# Shaping a nanobody against Immunity protein 50

Our target was Immunity protein 50 from Flavobacteriales, or possibly one domain of it.

Target sequence: MKMNLSELILERKISDIKIGDNLNHNIEIIKEEEGDIPCIAGFYIRDYFFEIIVAKGIVVGIQFDFQYETRELSFLKFGDVEIVLSENTSLKNFKNFLDKVDIEFETVESKLESTKVILKKSNSSFYFDDENFKLFKLRVF

Starting nanobody: EVQLVESGGGLVQAGGSLRLSCVASGITLSPPWVAWYRQPPGNERDWVATIIVNILVYADSVKGRFTVSRDNAKNTLYLQMNSLEPEDTATYYCWDNEYNIWGQGTLVTVSS

Folding the sequences together gives this model.
């Protein structure tokens, strides 16, 4: 079953969870970070695991982990142009897609863990491994 | 390289105030998720306050006395500490979630 991530990028929401809203009480919290920092709650949509970042009961961010996501059923679609997003998606192919759909982005390289591609208008960050240049995380604030 | 450098610590009398700074370098964007922690002498590191995007969260022990803020143009996180108590004596650290990095800390000593 395919997962369209374009809604998350374009509208900063997935299903009925939207950044800026109060946490939906119907969401099953599966994972919490311990401590006194904002908590992270996990939830499933059609067997896809998403994490939400919650502070003071407000959804402040949503993230998706592509590590070990081999199904190749997650995608972005803008107009008639589409790209599959999985742990096999390369930095080069992702940048080519963004150019093709005329989306502004910035690339930030770090020797710590990753190269980050930032979609400037949507405050979305795509993280690529520094050694193999494959996609491993999407985080939207 | 991404670095965090704290400053502004020192000796202050109880009831006094200090303002700590944490300057981030090595990136062109302000970190969206940063926090202050403190480590009292001989104790474990305790969370103090967090900025995540535009939301500020405080530990109960500092609410109403401490204020966290940031200046995106200077890439700097601040901790304004008022009504200081001897129990606030600690080395204060800033932390960035994105890179999971800590500064080296700045010592605050509050005397009676």
């Amino acid at each position: 079953m395919k997962m369209n991530l374009s809604e998350l990028i374009l509208e900063r929401k997935i299903s009925d969870i939207k950044i800026g809203d109060n946490l939906n009480h119907n969401i099953e919290i599966i994972k919490e970070e311990e401590g006194d920092i904002p908590c992270i709650a996990g939830f499933y949509i059609r067997d896809y695991f998403f994490e939400i970042i919650v502070a003071k009961g407000i959804v402040v961010g949503i993230q998706f982990d592509f590590q070990y996501e081999t199904r190749e059923l997650s995608f972005l679609k803008f107009g008639d142009v589409e790209i599959v997003l999985s742990e096999n998606t390369s930095l080069k192919n992702f940048k080519n897609f963004l150019d093709k759909v005329d989306i502004e982005f910035e690339t930030v390289e770090s020797k710590l863990e990753s190269t980050k591609v930032i979609l400037k208008k949507s405050n979305s960050s795509f993280y690529f491994d520094d050694e193999n240049f494959k996609l491993f995380k999407l985080r939207v604030f | 390289e991404v670095q965090l450098v704290e400053s502004g610590g020192g000796l202050v009398q109880a009831g006094g105030s200090l303002r700590l700074s944490c300057v981030a370098s090595g990136i062109t964007l302000s970190p969206p998720w940063v926090a202050w922690y403190r480590q009292p002498p001989g104790n474990e590191r305790d969370w103090v306050a967090t900025i995540i995007v535009n939301i500020l969260v405080y530990a109960d022990s500092v609410k109403g006395r401490f204020t966290v803020s940031r200046d995106n143009a200077k890439n700097t996180l601040y901790l304004q500490m008022n009504s200081l108590e001897p129990e606030d004596t600690a080395t204060y650290y800033c932390w960035d979630n994105e890179y999971n990095i800590w500064g080296q800390g700045t010592l605050v000593t509050v005397s009676s």

The structures were generated by a model, and the effects on binding were predicted from them rather than measured.

## CDR1 and CDR2, facing target F141 and P38

Round one made the change P32N in CDR1, numbering straight along the chain, and the result was expected to help binding. The proline had rested against target F141. Asparagine kept that contact and added a hydrogen bond to target N123. A proline side chain has no way to make such a bond, so the new polar partnership was a plausible source of the gain. This design became the incumbent, the best so far and the base for the next change.

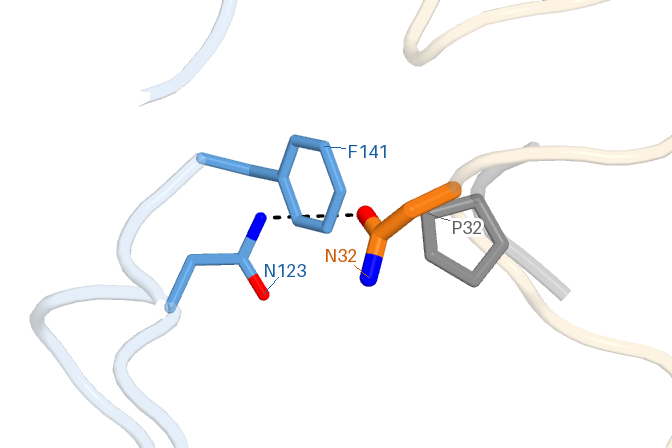
P32N beside target N123 and F141, with the old side chain in gray, the new one in orange and the target's residues in blue. In every panel, a dashed line is a polar contact in that particular model; the description keeps to bonds found in a majority of the models.

Round two moved to CDR2 with I52A and V53L, a pair expected to hurt. Binder I52 had reached target P38, V60 and F141, whereas alanine reached only V60. Next door, leucine kept the valine's contact with F141 and added V60. The longer neighbour apparently could not make up for the hydrophobic surface given up at 52, although the two changes were not tested apart. Neither was kept.

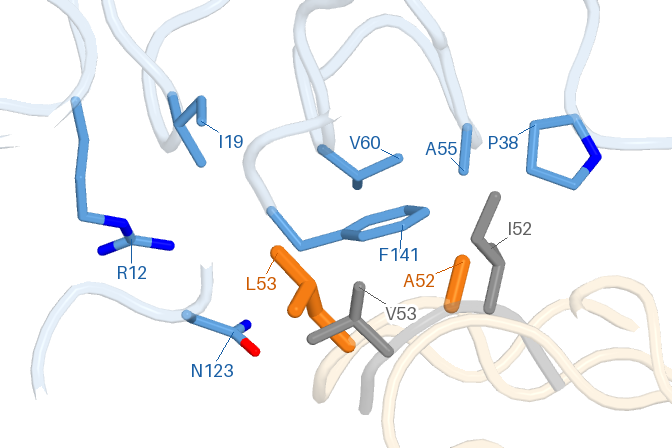
I52A and V53L among target residues including P38, A55, V60 and F141.

In round three, T50P, also in CDR2, was expected to hurt as well. Threonine and proline both lay against target P38, so the contacts did not explain the difference. Proline lacks a backbone NH and restricts the shape of the chain, which may have suited this strand poorly. The threonine stayed.

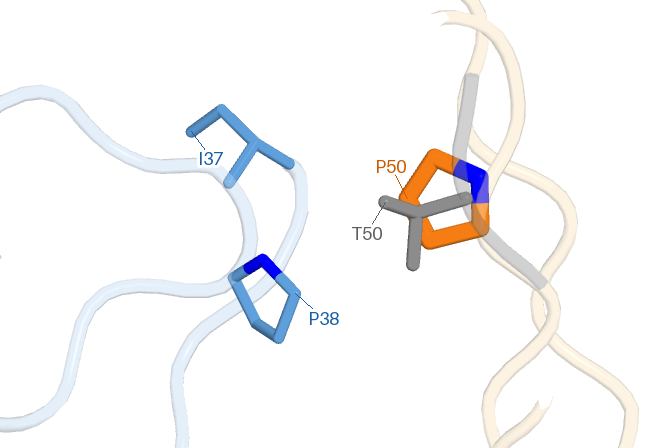
T50P next to target I37 and P38.

Round four tried T50W, and the prediction was that it would hurt. Tryptophan still met target P38, but its neighbours paid a price: binder W33 lost its packing on target P38 and I53, and framework W47 came away from target D36. That suggested crowding, with a bulky ring making room for itself at the expense of residues already in place. The incumbent stood.

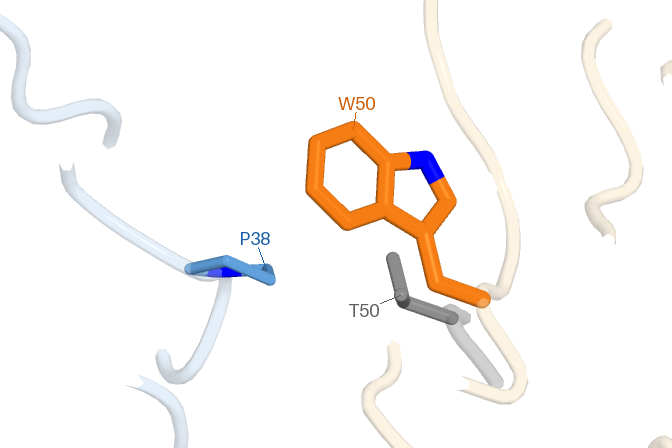
T50W beside target P38.

## CDR3, facing target L112 and K116

Round five took us to CDR3, where I101V was expected to make little difference. The isoleucine had only grazed target L112, and valine settled against it more fully. Closer contact between these small hydrophobic groups brought no clear predicted benefit, and I101 was retained.

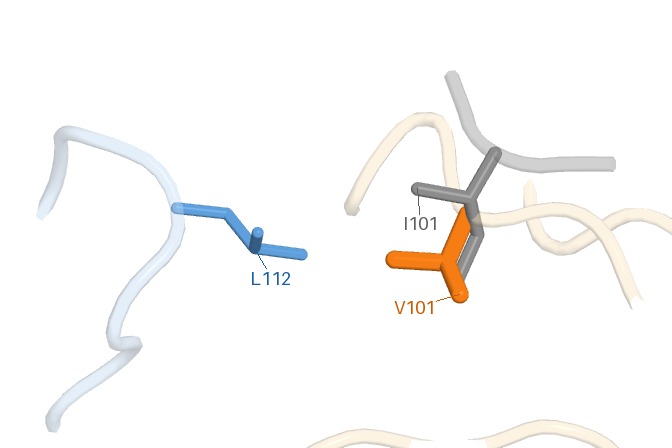
I101V near target L112.

Round six combined I52Q in CDR2 with Y99K in CDR3. Together they were expected to hurt badly, and both were dropped. The variant could not be placed reliably on the target, so we had only the old contacts to reason from. Binder I52 had sat among target P38, V60 and F141, while Y99 had just brushed target S110 and K116. Glutamine would have brought a polar amide into an oily patch, and lysine a positive charge near another lysine. Either could have been responsible, or both.

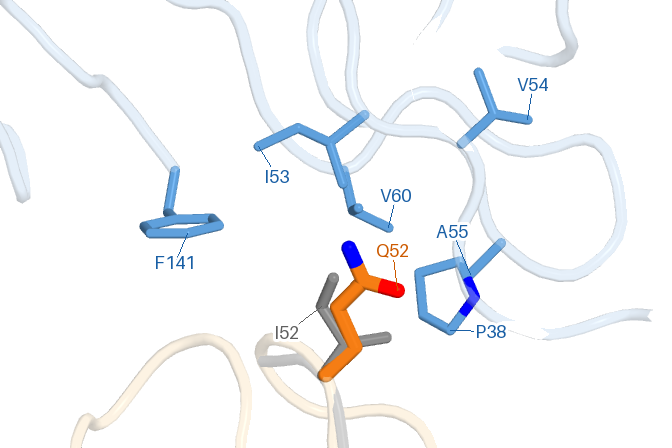
I52Q, with the variant laid onto the earlier design's pose, near target P38, I53, A55, V60 and F141.

Round seven made the single change Y99N, which was expected to help. Where the tyrosine had skimmed target S110 and K116, asparagine formed a hydrogen bond to K116. A small amide that can accept a bond from lysine seemed a better use of the position than a large, loosely engaged ring. The surroundings shifted too. Binder I27 gained packing on target V108, and binder E98 moved against target F141, giving up its packing on K116 and its hydrogen bond to Y127. The benefit may therefore have reflected the whole rearrangement. N99 joined N32 in the incumbent.

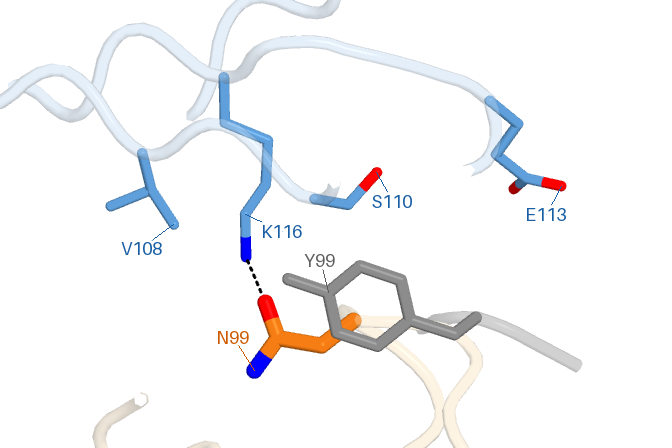
Y99N with target V108, S110, E113 and K116.

## The hydrophobic patch around target P38 and V60

Round eight returned to CDR2 with I52H and V53F, which were expected to hurt a great deal. In the incumbent, I52 lay on target P38, V60 and F141, and V53 leaned on F141. No trustworthy bound arrangement emerged for the variant. Rigid rings may have been too bulky for the space those branched side chains occupied, and histidine added polarity as well, but the blame could not be divided. The pair was discarded.

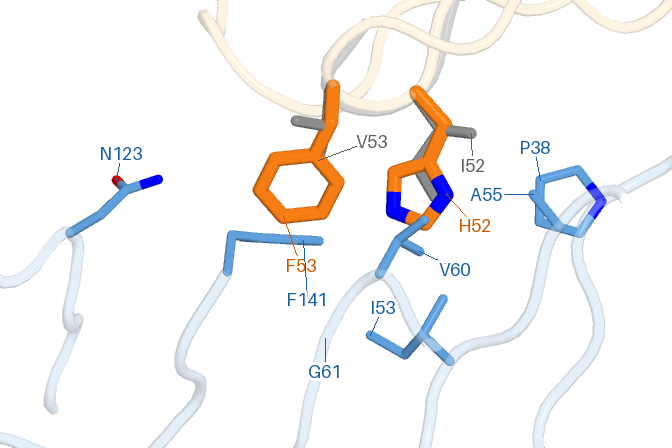
I52H and V53F, with the variant superimposed on the earlier design's pose, near target P38, A55, V60 and F141.

Round nine tested I52Y alone, and it too was expected to hurt severely. Tyrosine kept contact with target P38 and V60 and reached target I53 and A55, but it left F141. Elsewhere, binder W33 came off target P38 and binder I27 off target V108, although binder E98 recovered its hydrogen bond to target Y127. So touching new residues was no guarantee of a better fit. As in round four, a large aromatic near P38 appeared to displace W33. Isoleucine remained.

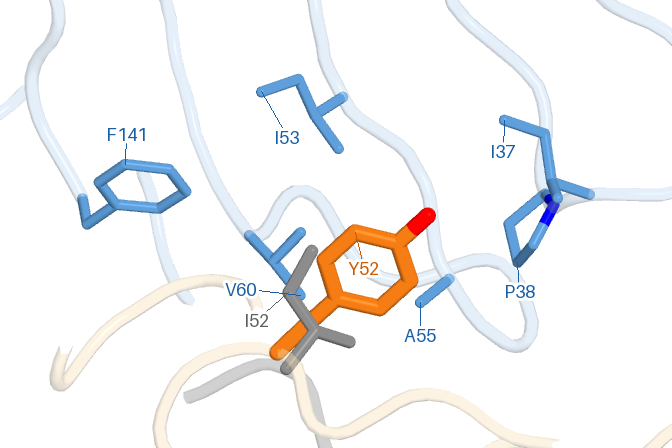
I52Y surrounded by target I37, P38, I53, A55, V60 and F141.

Round ten changed that CDR1 tryptophan itself. W33D was expected to hurt greatly and was not carried forward. The indole had spread across target P38, I53 and R139, and with aspartate in its place the model found no convincing way to dock the nanobody. You might imagine an acid pairing with R139, but a short, charged side chain could hardly cover the proline and isoleucine, and losing that broad nonpolar face was the likely problem.

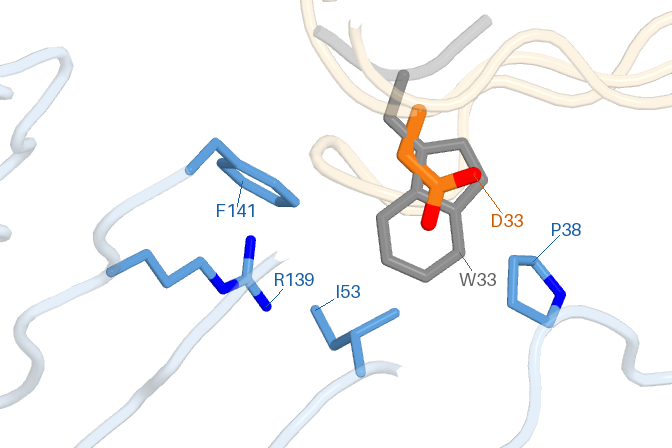
W33D with target P38, I53, R139 and F141.

## The polar rim and the packing beside it

Round eleven paired I55M in CDR2 with N97E in CDR3, and the combination was expected to help. Methionine stayed against target A55 and K56 but let go of I58. At binder position 97, a hydrogen bond to target R139 became a salt bridge. Farther away, binder V2 came onto target L112 and E98 regained its hydrogen bond to target Y127. There were losses too: binder I27 left target V108, binder L56 lost its backbone hydrogen bond to target K56, and N99 lost its bond to target K116.

Setting a negative charge against the arginine was an appealing explanation, but neither change was tried alone, so the credit belonged to the pair. Both entered the incumbent.

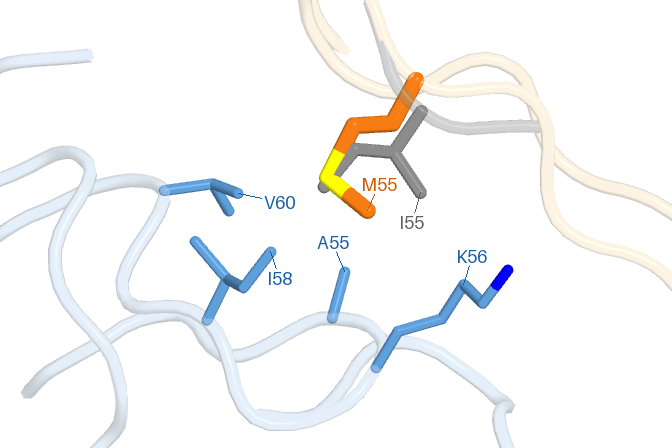
I55M beside target A55, K56, I58 and V60.

Round twelve revisited CDR1 with N32I, a change expected to hurt. Isoleucine preserved the packing on target F141 but could not hydrogen-bond to target N123. The variant fell behind even though binder L56 regained its backbone bond to target K56, E98 formed a salt bridge with target K116, and N99 met target L112. Taken with round one, this pointed to the value of a polar partner for N123, and N32 stayed.

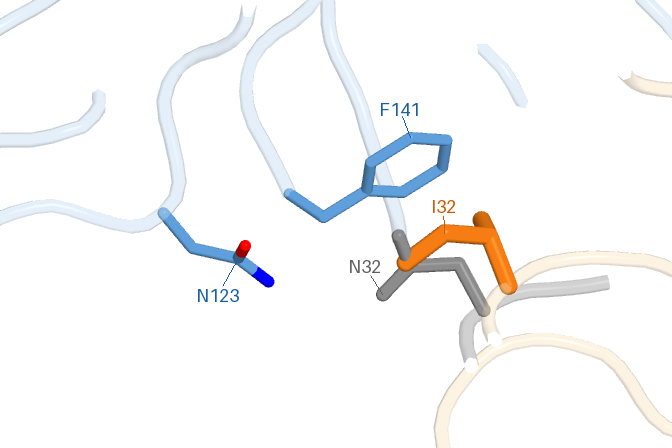
N32I next to target N123 and F141.

With T50R in CDR2, round thirteen brought a change expected to hurt substantially. Threonine had fitted against target P38, while the arginine variant's position on the target was too uncertain to interpret. A long, charged side chain was probably hard to accommodate where tryptophan had already seemed cramped. The incumbent was unchanged.

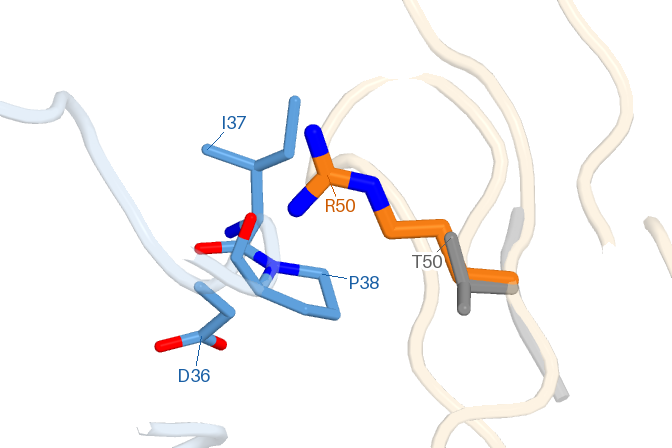
T50R, with the variant placed on the earlier design's pose, near target D36, I37 and P38.

Round fourteen introduced N32L in CDR1 and V57P in CDR2, and their expected effect was to hurt. Leucine, like isoleucine before it, held on to target F141 and forfeited the bond to N123. Proline at 57 touched target I37 in place of K56. Binder W47 gained a hydrogen bond to the backbone of target I37, and E98 a salt bridge with target K116, yet these did not rescue the design. The loss at 32 matched round twelve, though the proline may have carried its own cost. Both were set aside.

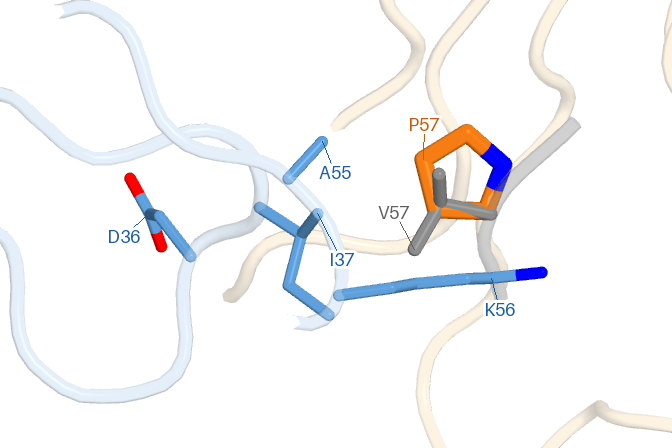
V57P with target D36, I37, A55 and K56.

Round fifteen made W33V in CDR1 and E98Y in CDR3, changes expected to hurt heavily. In the incumbent, W33 covered target P38, I40, I53 and F141, while E98 hydrogen-bonded to target Y127 and rested on F141. The variant yielded no dependable complex. Valine is hydrophobic but far smaller than tryptophan, so, alongside round ten, the result hinted that size mattered at 33. Replacing the glutamate with a bulky ring could also have contributed. Neither change was adopted.

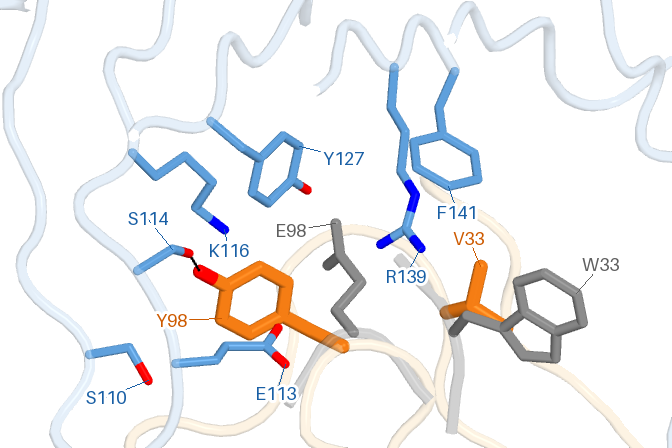
W33V and E98Y with target residues including K116, Y127, R139 and F141.

## The interface as a whole

The best design was the incumbent from round eleven, carrying P32N, I55M, N97E and Y99N. It was predicted to be far better than the starting nanobody, and its interface was modelled with confidence.

Final nanobody: EVQLVESGGGLVQAGGSLRLSCVASGITLSPNWVAWYRQPPGNERDWVATIIVNMLVYADSVKGRFTVSRDNAKNTLYLQMNSLEPEDTATYYCWDEENNIWGQGTLVTVSS

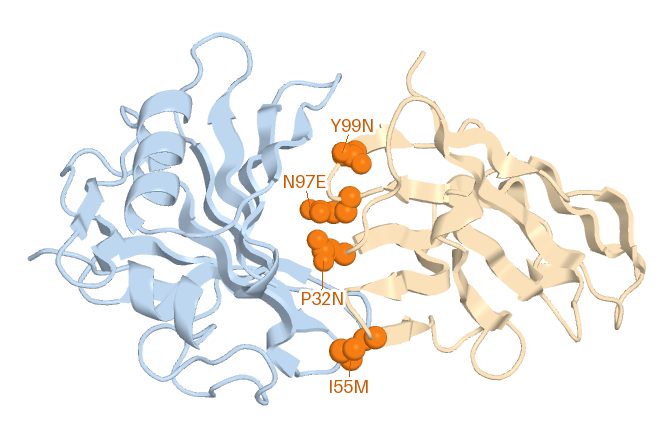
The whole final complex, with the target in pale blue, the binder in pale orange and the side chains that differ from the start as orange spheres.

So what did this target want from a binder? At the centre, the predictions favored a closely fitted hydrophobic surface: broad W33 over target P38, I40, I53 and F141, compact T50 against P38, and branched I52 and V53 along P38, V60 and F141. Binder W47, M55 and V57 extended that packing toward target I37, A55 and K56.

Around the centre, they favored polar side chains matched to particular partners. The clearest case was asparagine at 32, facing target N123. Asparagine also did better than tyrosine at 99, though its bond to target K116 did not survive into the final model. Glutamate at 97, opposite target R139, was favored in company with M55, and binder E98 supplied a hydrogen bond to target Y127.

The predictions argued against purely nonpolar residues at 32, against proline or bulky side chains at 50, and against giving up the tryptophan at 33. Every variant that made position 52 smaller, more polar or aromatic also fared worse, though only tyrosine was tested alone. The favored designs left the central packing residues in place and adjusted the side chains around them.